# Shaping a minibinder against chorismate mutase

The binder covers a surface of bacterial chorismate mutase made of a loop and neighbouring helices, where charged and nonpolar side chains lie side by side. All structures and binding effects here are computed predictions that only experiments could confirm.

Target sequence: MVEDKLPQTLDEVREAIDGLDKELIELLARRQKLVRQAGRLKPKNDVQAVSAPERVAQVIASRRAYAEKVGLSPEVAEAVWRSMIDAFIKLEMETNRTDGA

Starting binder, 92 residues: GPLTPEERRNTRELVEVNTRWYDSFRRRYENGEGTTAEILDAALEDAGVSESSYWYYKALFEDIFDKARGDPEVVLQRVQELIDELERELAQ

In silico complex, binder last:
Amino acid sequence: MVEDKLPQTLDEVREAIDGLDKELIELLARRQKLVRQAGRLKPKNDVQAVSAPERVAQVIASRRAYAEKVGLSPEVAEAVWRSMIDAFIKLEMETNRTDGA
Amino acid sequence: GPLTPEERRNTRELVEVNTRWYDSFRRRYENGEGTTAEILDAALEDAGVSESSYWYYKALFEDIFDKARGDPEVVLQRVQELIDELERELAQ
């Protein structure tokens, strides 16, 4: 299949990764809008609602399981989602502090 | 808009925790009780936060530390600014 055909040079690989990174950034911008909306919908300064440690654990387990199904390393998925969630919680905290319900 | 009673309690708690954290961080920094990173965690322990709120405050103070680029004077300034902002909101 076309998706199984890999670039044949390092320069082509790097170019393909650059293209994928652009798509990833666009998806993260959409995720950011949703995270900020979550911060607005929660009561101001609701410490437990924003941090949600049980929710984070569930998301990590879910993303590892999905990674296995689609051929992504579960270890890579976990590392990426832990870092991403940590960064977005900080944005949600800021939004909840200023614009909470 | 004005804070609900629940939001006032939440905001008051944030003021109290940030104030305890600030006082501990400043004292430890002035006494040379470790690197700035070590003092950050020690001040969190001193602030005496509940298990359910621990993650929030750890993320909050780490974010402040990172944005201050690890400068203890800037950390203290940013925490004081946050306390002042929260107190203004409570005064409304």

Each design makes substitutions in the template, meaning the best binder so far. Residues belong to the binder unless labelled as the target's.

## Design 1: F65->A

F65, in helix 3, has no lasting contact with the target. Does alanine here leave predicted binding better or worse?

Result: Neither; it looks about equal, and the template stays. A65 also makes no lasting contact, so the ring seems unnecessary for the interface.

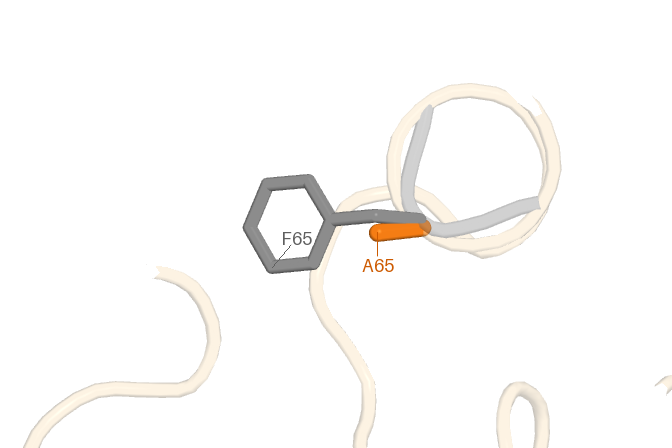
F65->A, with the old side chain gray and the new one orange; target residues, otherwise blue, are too distant to appear. The close-ups each come from a single predicted structure, whose polar contacts are dashed; the description keeps to bonds found in a majority of the models.

## Design 2: E7->R and L14->D

In helix 1, E7 rests against target P43 and K44 and hydrogen-bonds to the latter's backbone, while L14 touches target N45. Would arginine at 7 and aspartate at 14 make a stronger or weaker candidate?

Result: Much weaker, by prediction, so neither is kept. The binder cannot be placed reliably. Either the charge reversal or the loss of nonpolar contact could disrupt its hold on the loop.

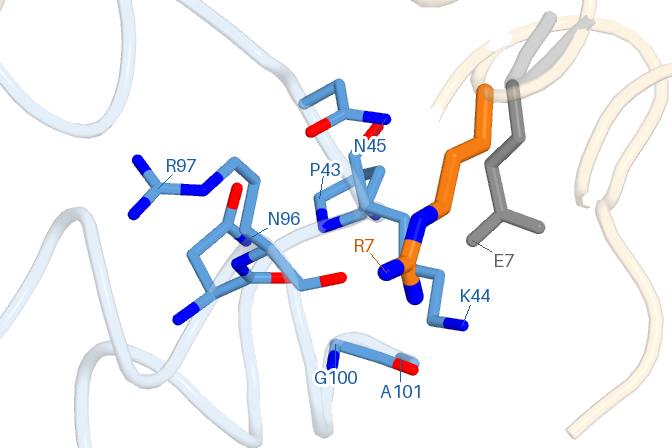
E7->R, overlaid on the template's pose, near target P43, K44, N45 and R97.

## Design 3: A59->L

A59, in helix 3, touches target K90. Does leucine strengthen predicted binding?

Result: Yes, greatly, and this becomes the template. L59 reaches target D86, I89 and K90, while W55 gains a hydrogen bond to target D86. The larger nonpolar side chain probably fills space that alanine leaves empty.

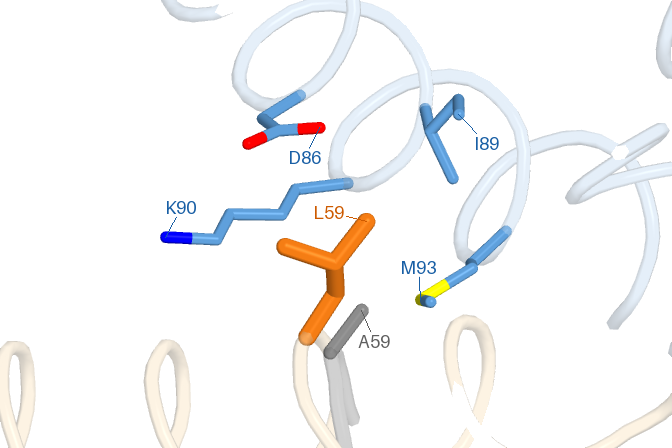
A59->L beside target D86, I89, K90 and M93.

## Design 4: Y56->K and E62->D

In helix 3, Y56 lies against target V47, V50, S51 and M93, and E62 grazes target K90. With lysine at 56 and aspartate at 62, how well should this binder bind?

Result: Far less well, the prediction says, and both are discarded. No dependable pose emerges. Putting a charge on a largely nonpolar patch is a plausible cause, though the substitutions are not tested separately.

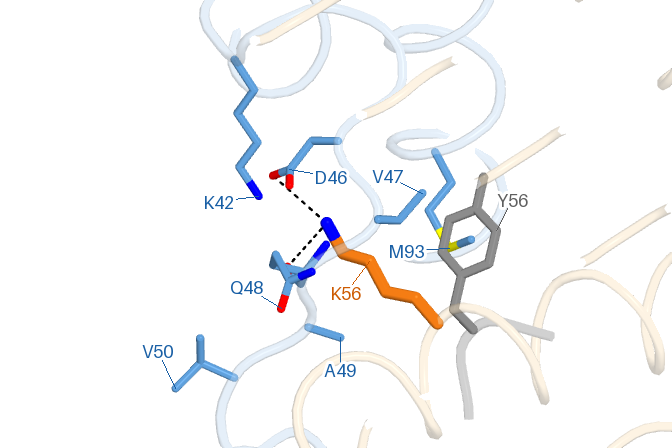
Y56->K among target V47, Q48, V50 and M93.

## Design 5: D63->S

D63, in helix 3, leans on target K90. Is binding better or worse with serine?

Result: Worse, as computed, so D63 stays. S63 still touches target K90, and salt bridges appear from E62 to target K90 and from K67 to target E94. These contacts do not explain the decline.

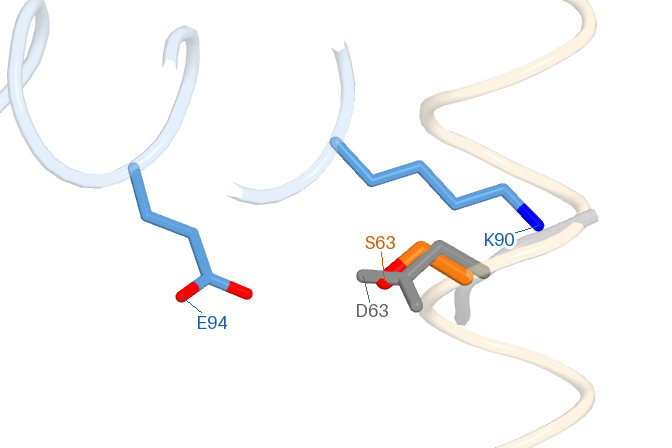
D63->S near target K90 and E94.

## Design 6: S52->T

S52, in helix 3, touches and hydrogen-bonds to target Q48. Would threonine make a stronger or weaker candidate?

Result: Neither; predicted binding seems equivalent, and the template is unchanged. T52 preserves both interactions, probably because it also carries a hydroxyl. Target E94 pairs with K67 but also has the like-charged D63 nearby.

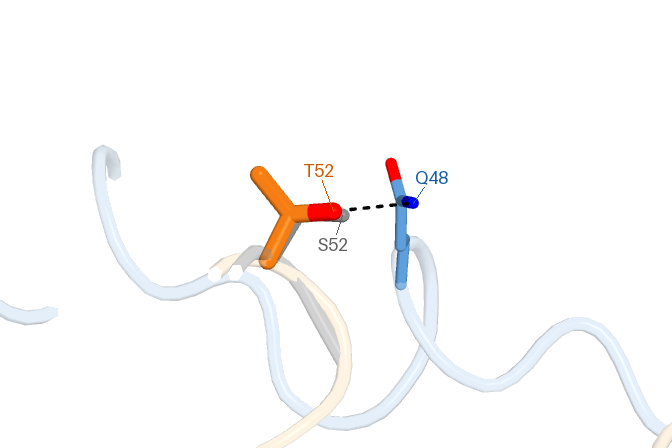
S52->T next to target Q48.

## Design 7: N31->R

N31, in helix 1, makes no consistent target contact. Does arginine strengthen binding?

Result: No, modelled binding stays about the same, and N31 remains. R31 does not engage the target either. D63 and K67 again approach target E94, which may reflect small variations in pose.

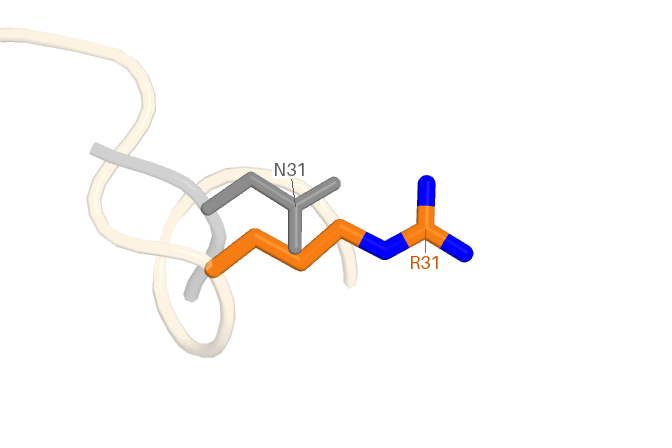
N31->R, with no target residue near enough to show.

## Design 8: L59->Y

L59 sits against target D86, I89 and K90. How well does the binder bind with tyrosine there?

Result: Less well, according to the prediction, so leucine stays. Y59 adds contacts with target V50 and M93 and a hydrogen bond to target D86, but W55 loses its own bond to that aspartate. The bulkier residue may gain contacts at its neighbour's expense.

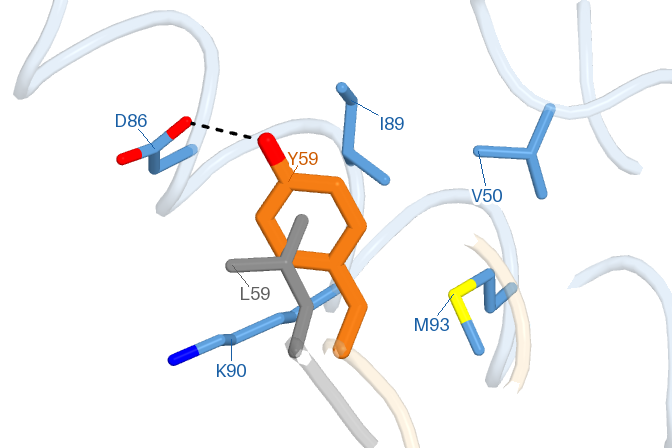
L59->Y amid target V50, D86, I89, K90 and M93.

## Design 9: S52->E and E89->D

S52 hydrogen-bonds to target Q48, while E89, in helix 4, only brushes target K44, N45 and R97. Do glutamate at 52 and aspartate at 89 leave binding better or worse?

Result: Better, as predicted from the structure, and both enter the template. E52 touches target Q48 without the hydrogen bond, D89 has no stable contact, and E85 gains a salt bridge to target R97. That bridge may help, but neither substitution can be credited alone.

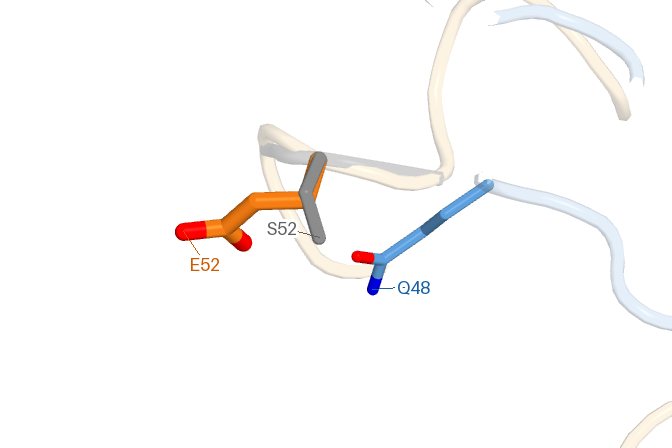
S52->E beside target Q48.

## Design 10: W55->Y

W55, in helix 3, contacts and hydrogen-bonds to target D86. Would the tyrosine variant be a stronger or weaker candidate?

Result: Stronger, the prediction suggests, and it becomes the template. Y55 hydrogen-bonds to the same aspartate and settles against target S51, P53 and I89. The smaller ring seems to fit this recess while still supplying a hydrogen-bond donor.

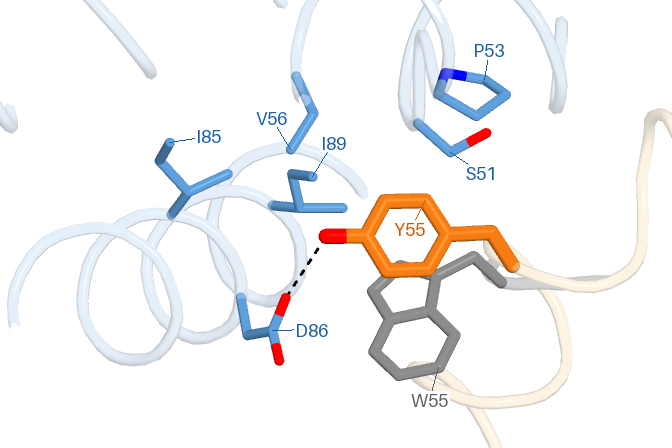
W55->Y among target S51, P53, D86 and I89.

## Design 11: L59->S and D66->G

L59 now contacts target D86, I89, K90 and M93, and D66, also in helix 3, skims target K90. Do serine at 59 and glycine at 66 strengthen binding?

Result: No, predicted binding gets much weaker, and neither is kept. S59 hardly reaches those partners, and G66 has no steady contact. Y56 loses target S51, and the E62 and E85 salt bridges disappear. Lost nonpolar bulk and a helix loosened by glycine could both contribute.

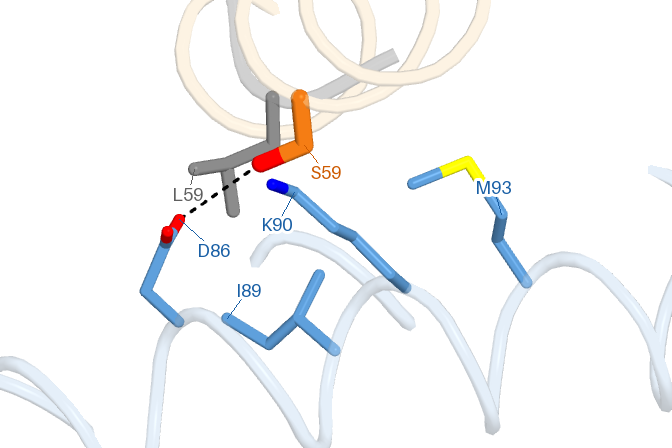
L59->S facing target D86, I89, K90 and M93.

## Design 12: S53->E and L59->Y

In helix 3, S53 lightly touches target V47, and L59 meets target D86, I89, K90 and M93. With glutamate at 53 and tyrosine at 59, how well does the binder bind?

Result: Much less well, by computation, so the template stands. E53 rests on target V47, and D66 pairs with target K90. Y59 hydrogen-bonds to target D86, while Y55 loses that bond and its contacts with target S51 and I89. This resembles the apparent competition in design 8, though E53 may contribute.

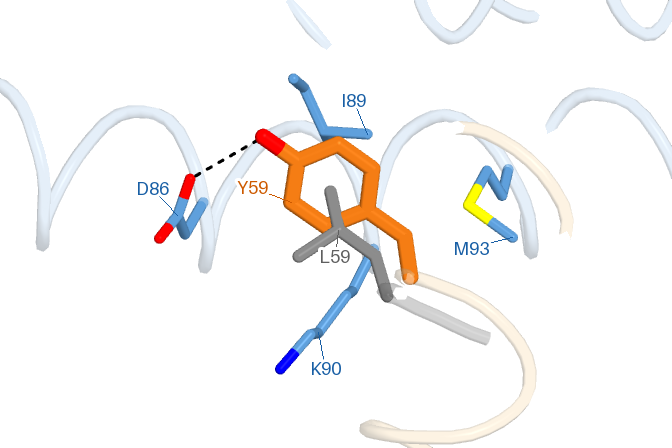
L59->Y against target D86, I89, K90 and M93.

## Design 13: E7->V

E7 contacts target P43 and K44, with a hydrogen bond to the loop's backbone. Does valine leave binding better or worse?

Result: Neither; computed binding looks about equal, and E7 stays. V7 retains only the contact with target K44, suggesting that this hydrogen bond is dispensable.

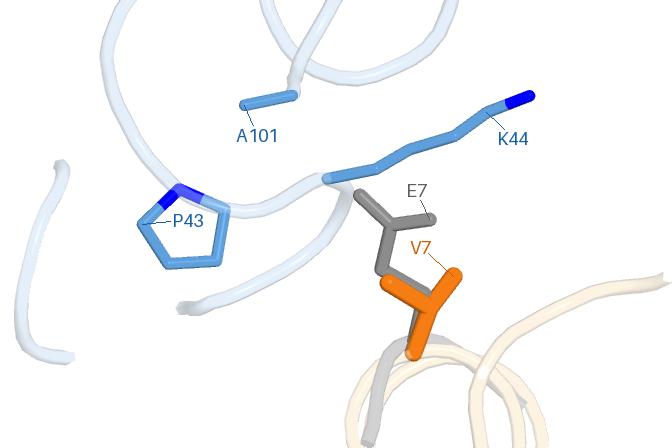
E7->V near target P43, K44 and A101.

## Design 14: L86->H

L86, in helix 4, lies along target R97. Would histidine give a stronger or weaker candidate?

Result: Neither; the prediction is equivalent, so L86 remains. H86 keeps the contact, while R78 comes near the like-charged target R97. Either side chain seems able to lie against that arginine.

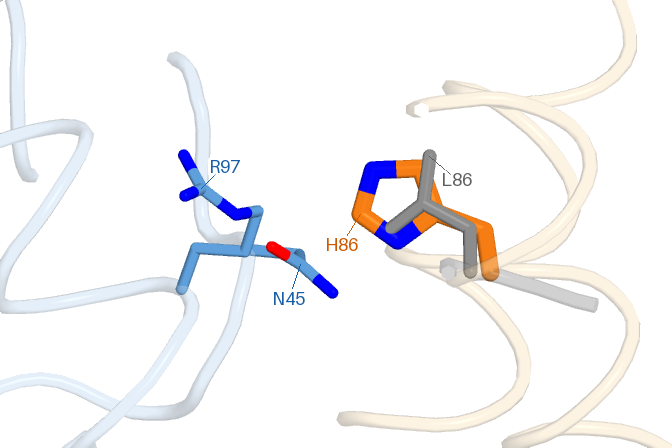
L86->H beside target N45 and R97.

## Design 15: E6->D and Y57->H

E6, in helix 1, touches target P43 and sits near the similarly negative target D46. Y57, in helix 3, grazes target V47. Do aspartate at 6 and histidine at 57 strengthen binding?

Result: No, expected binding stays about the same, as does the template. D6 loses steady contact, H57 still grazes target V47, and Y55 adds contact with target D86. Both substituted positions appear peripheral, although opposing effects could cancel.

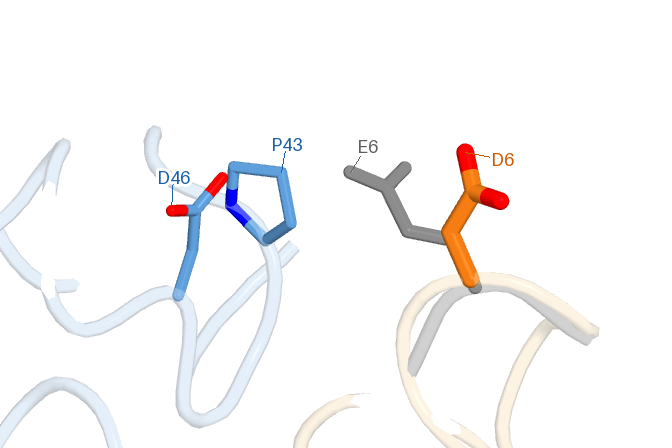
E6->D near target P43 and D46.

## Design 16: L59->Y

L59 lies beside Y55, against target D86, I89, K90 and M93. With tyrosine at 59 as the only substitution, how well does this binder bind?

Result: Far less well, as modelled, and leucine is retained. Y59 again bonds to target D86, while Y55 loses that bond and its hold on target S51 and I89. Tyrosine thus reproduces the losses of design 12 without E53, probably by crowding Y55.

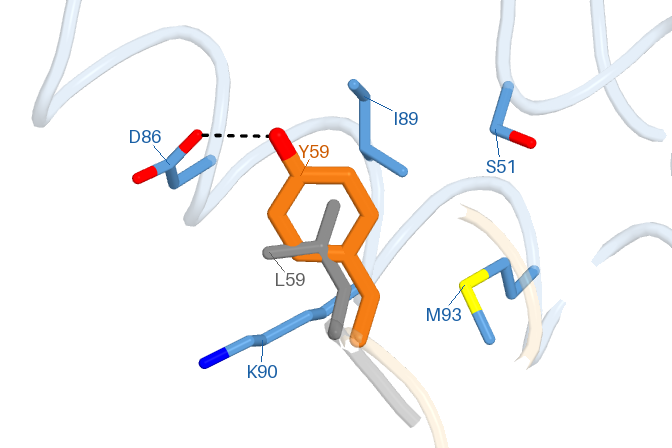
L59->Y with target S51, D86, I89, K90 and M93.

## Design 17: E62->Q

E62, in helix 3, forms a salt bridge with target K90. Is binding better or worse with neutral glutamine?

Result: Neither; predicted binding is about equal, and E62 stays. Q62 only brushes the lysine. The bridge probably adds little, as is common where water competes for charged groups.

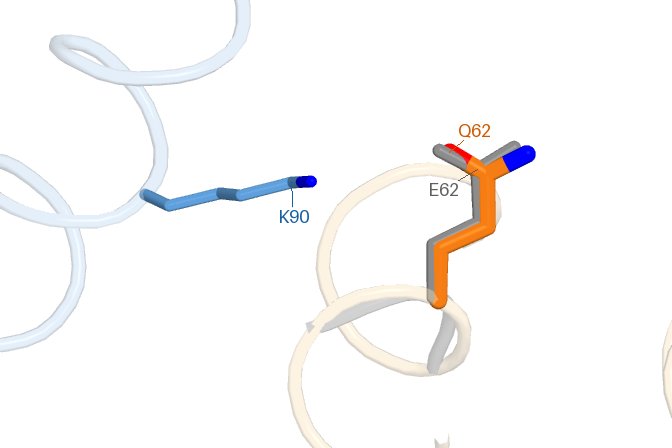
E62->Q beside target K90.

## Design 18: L60->F

L60, in helix 3, presses against target M93. Would phenylalanine make a stronger or weaker candidate?

Result: Weaker, the prediction indicates, so L60 remains. F60 still meets target M93, Y57 settles on target V47, and D66 pairs with target K90. However, E52 loses target Q48 and L86 loses target R97, suggesting that the larger ring shifts how the binder sits.

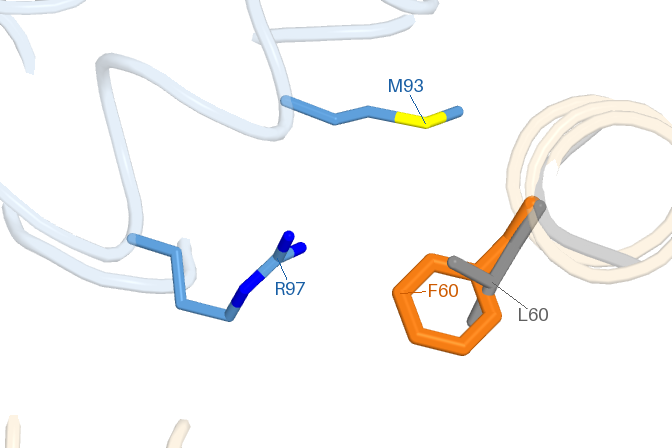
L60->F near target M93 and R97.

## Design 19: T11->I

T11, in helix 1, hydrogen-bonds to target N45. Does isoleucine strengthen binding?

Result: No, predicted binding gets much weaker, and T11 is kept. I11 scarcely reaches target N45, E6 and E7 lose target P43, and E7 loses its bond to the target K44 backbone. New contacts from E52's backbone to target Q48 and from Y57 to target V47 do not compensate. Threonine's small size and hydroxyl probably help seat helix 1 against the loop.

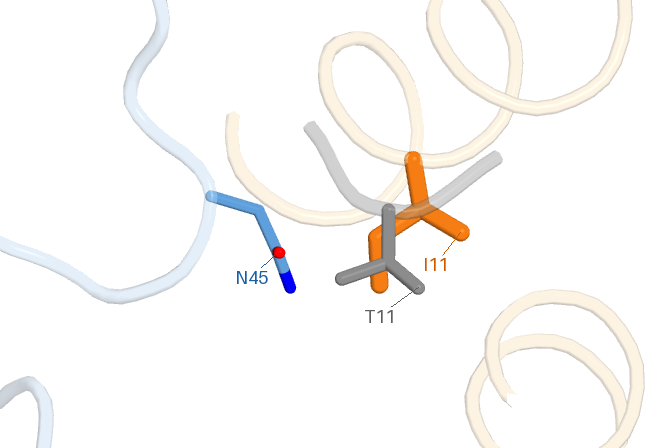
T11->I next to target N45.

## The best design

Design 10 is the best overall, carrying S52->E, W55->Y, A59->L and E89->D. It is predicted to bind far better than the starting binder, with a confidently modelled interface.

Final sequence: GPLTPEERRNTRELVEVNTRWYDSFRRRYENGEGTTAEILDAALEDAGVSEESYYYYKLLFEDIFDKARGDPEVVLQRVQELIDELERDLAQ

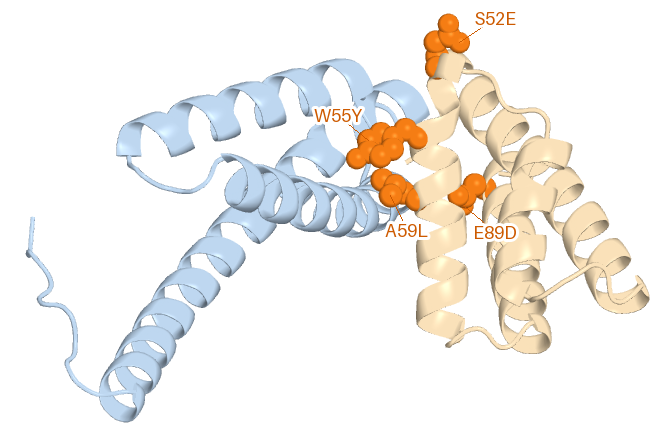
The final complex, with the target pale blue, the binder pale orange, and side chains that differ from the start as orange spheres.

## What this target wants from a binder

The predictions favor closely fitted aromatic and nonpolar side chains on helix 3. Leucine at 59 covers target D86, I89, K90 and M93, and outperforms both alanine and tyrosine. Tyrosine at 55 combines ring packing with a hydrogen bond to target D86. Y56 covers the patch around target V47 and V50, although its importance is inferred from a paired substitution, and position 60 prefers leucine to phenylalanine.

On helix 1, the predictions favor a small hydrogen-bonding threonine at 11, facing target N45, with N10 and L14 also contacting the loop. Around the edge, E62, K67 and E85 complement target K90, E94 and R97, respectively, but the charge at 62 appears optional.

The predictions argue against large rings at 59 or 60, isoleucine at 11 and serine at 63. They also disfavor the pairs that put new charges at 7 and 14, lysine at 56 with aspartate at 62, or serine at 59 with glycine at 66. A side chain that gains contacts while displacing those of its neighbours tends to lower predicted binding.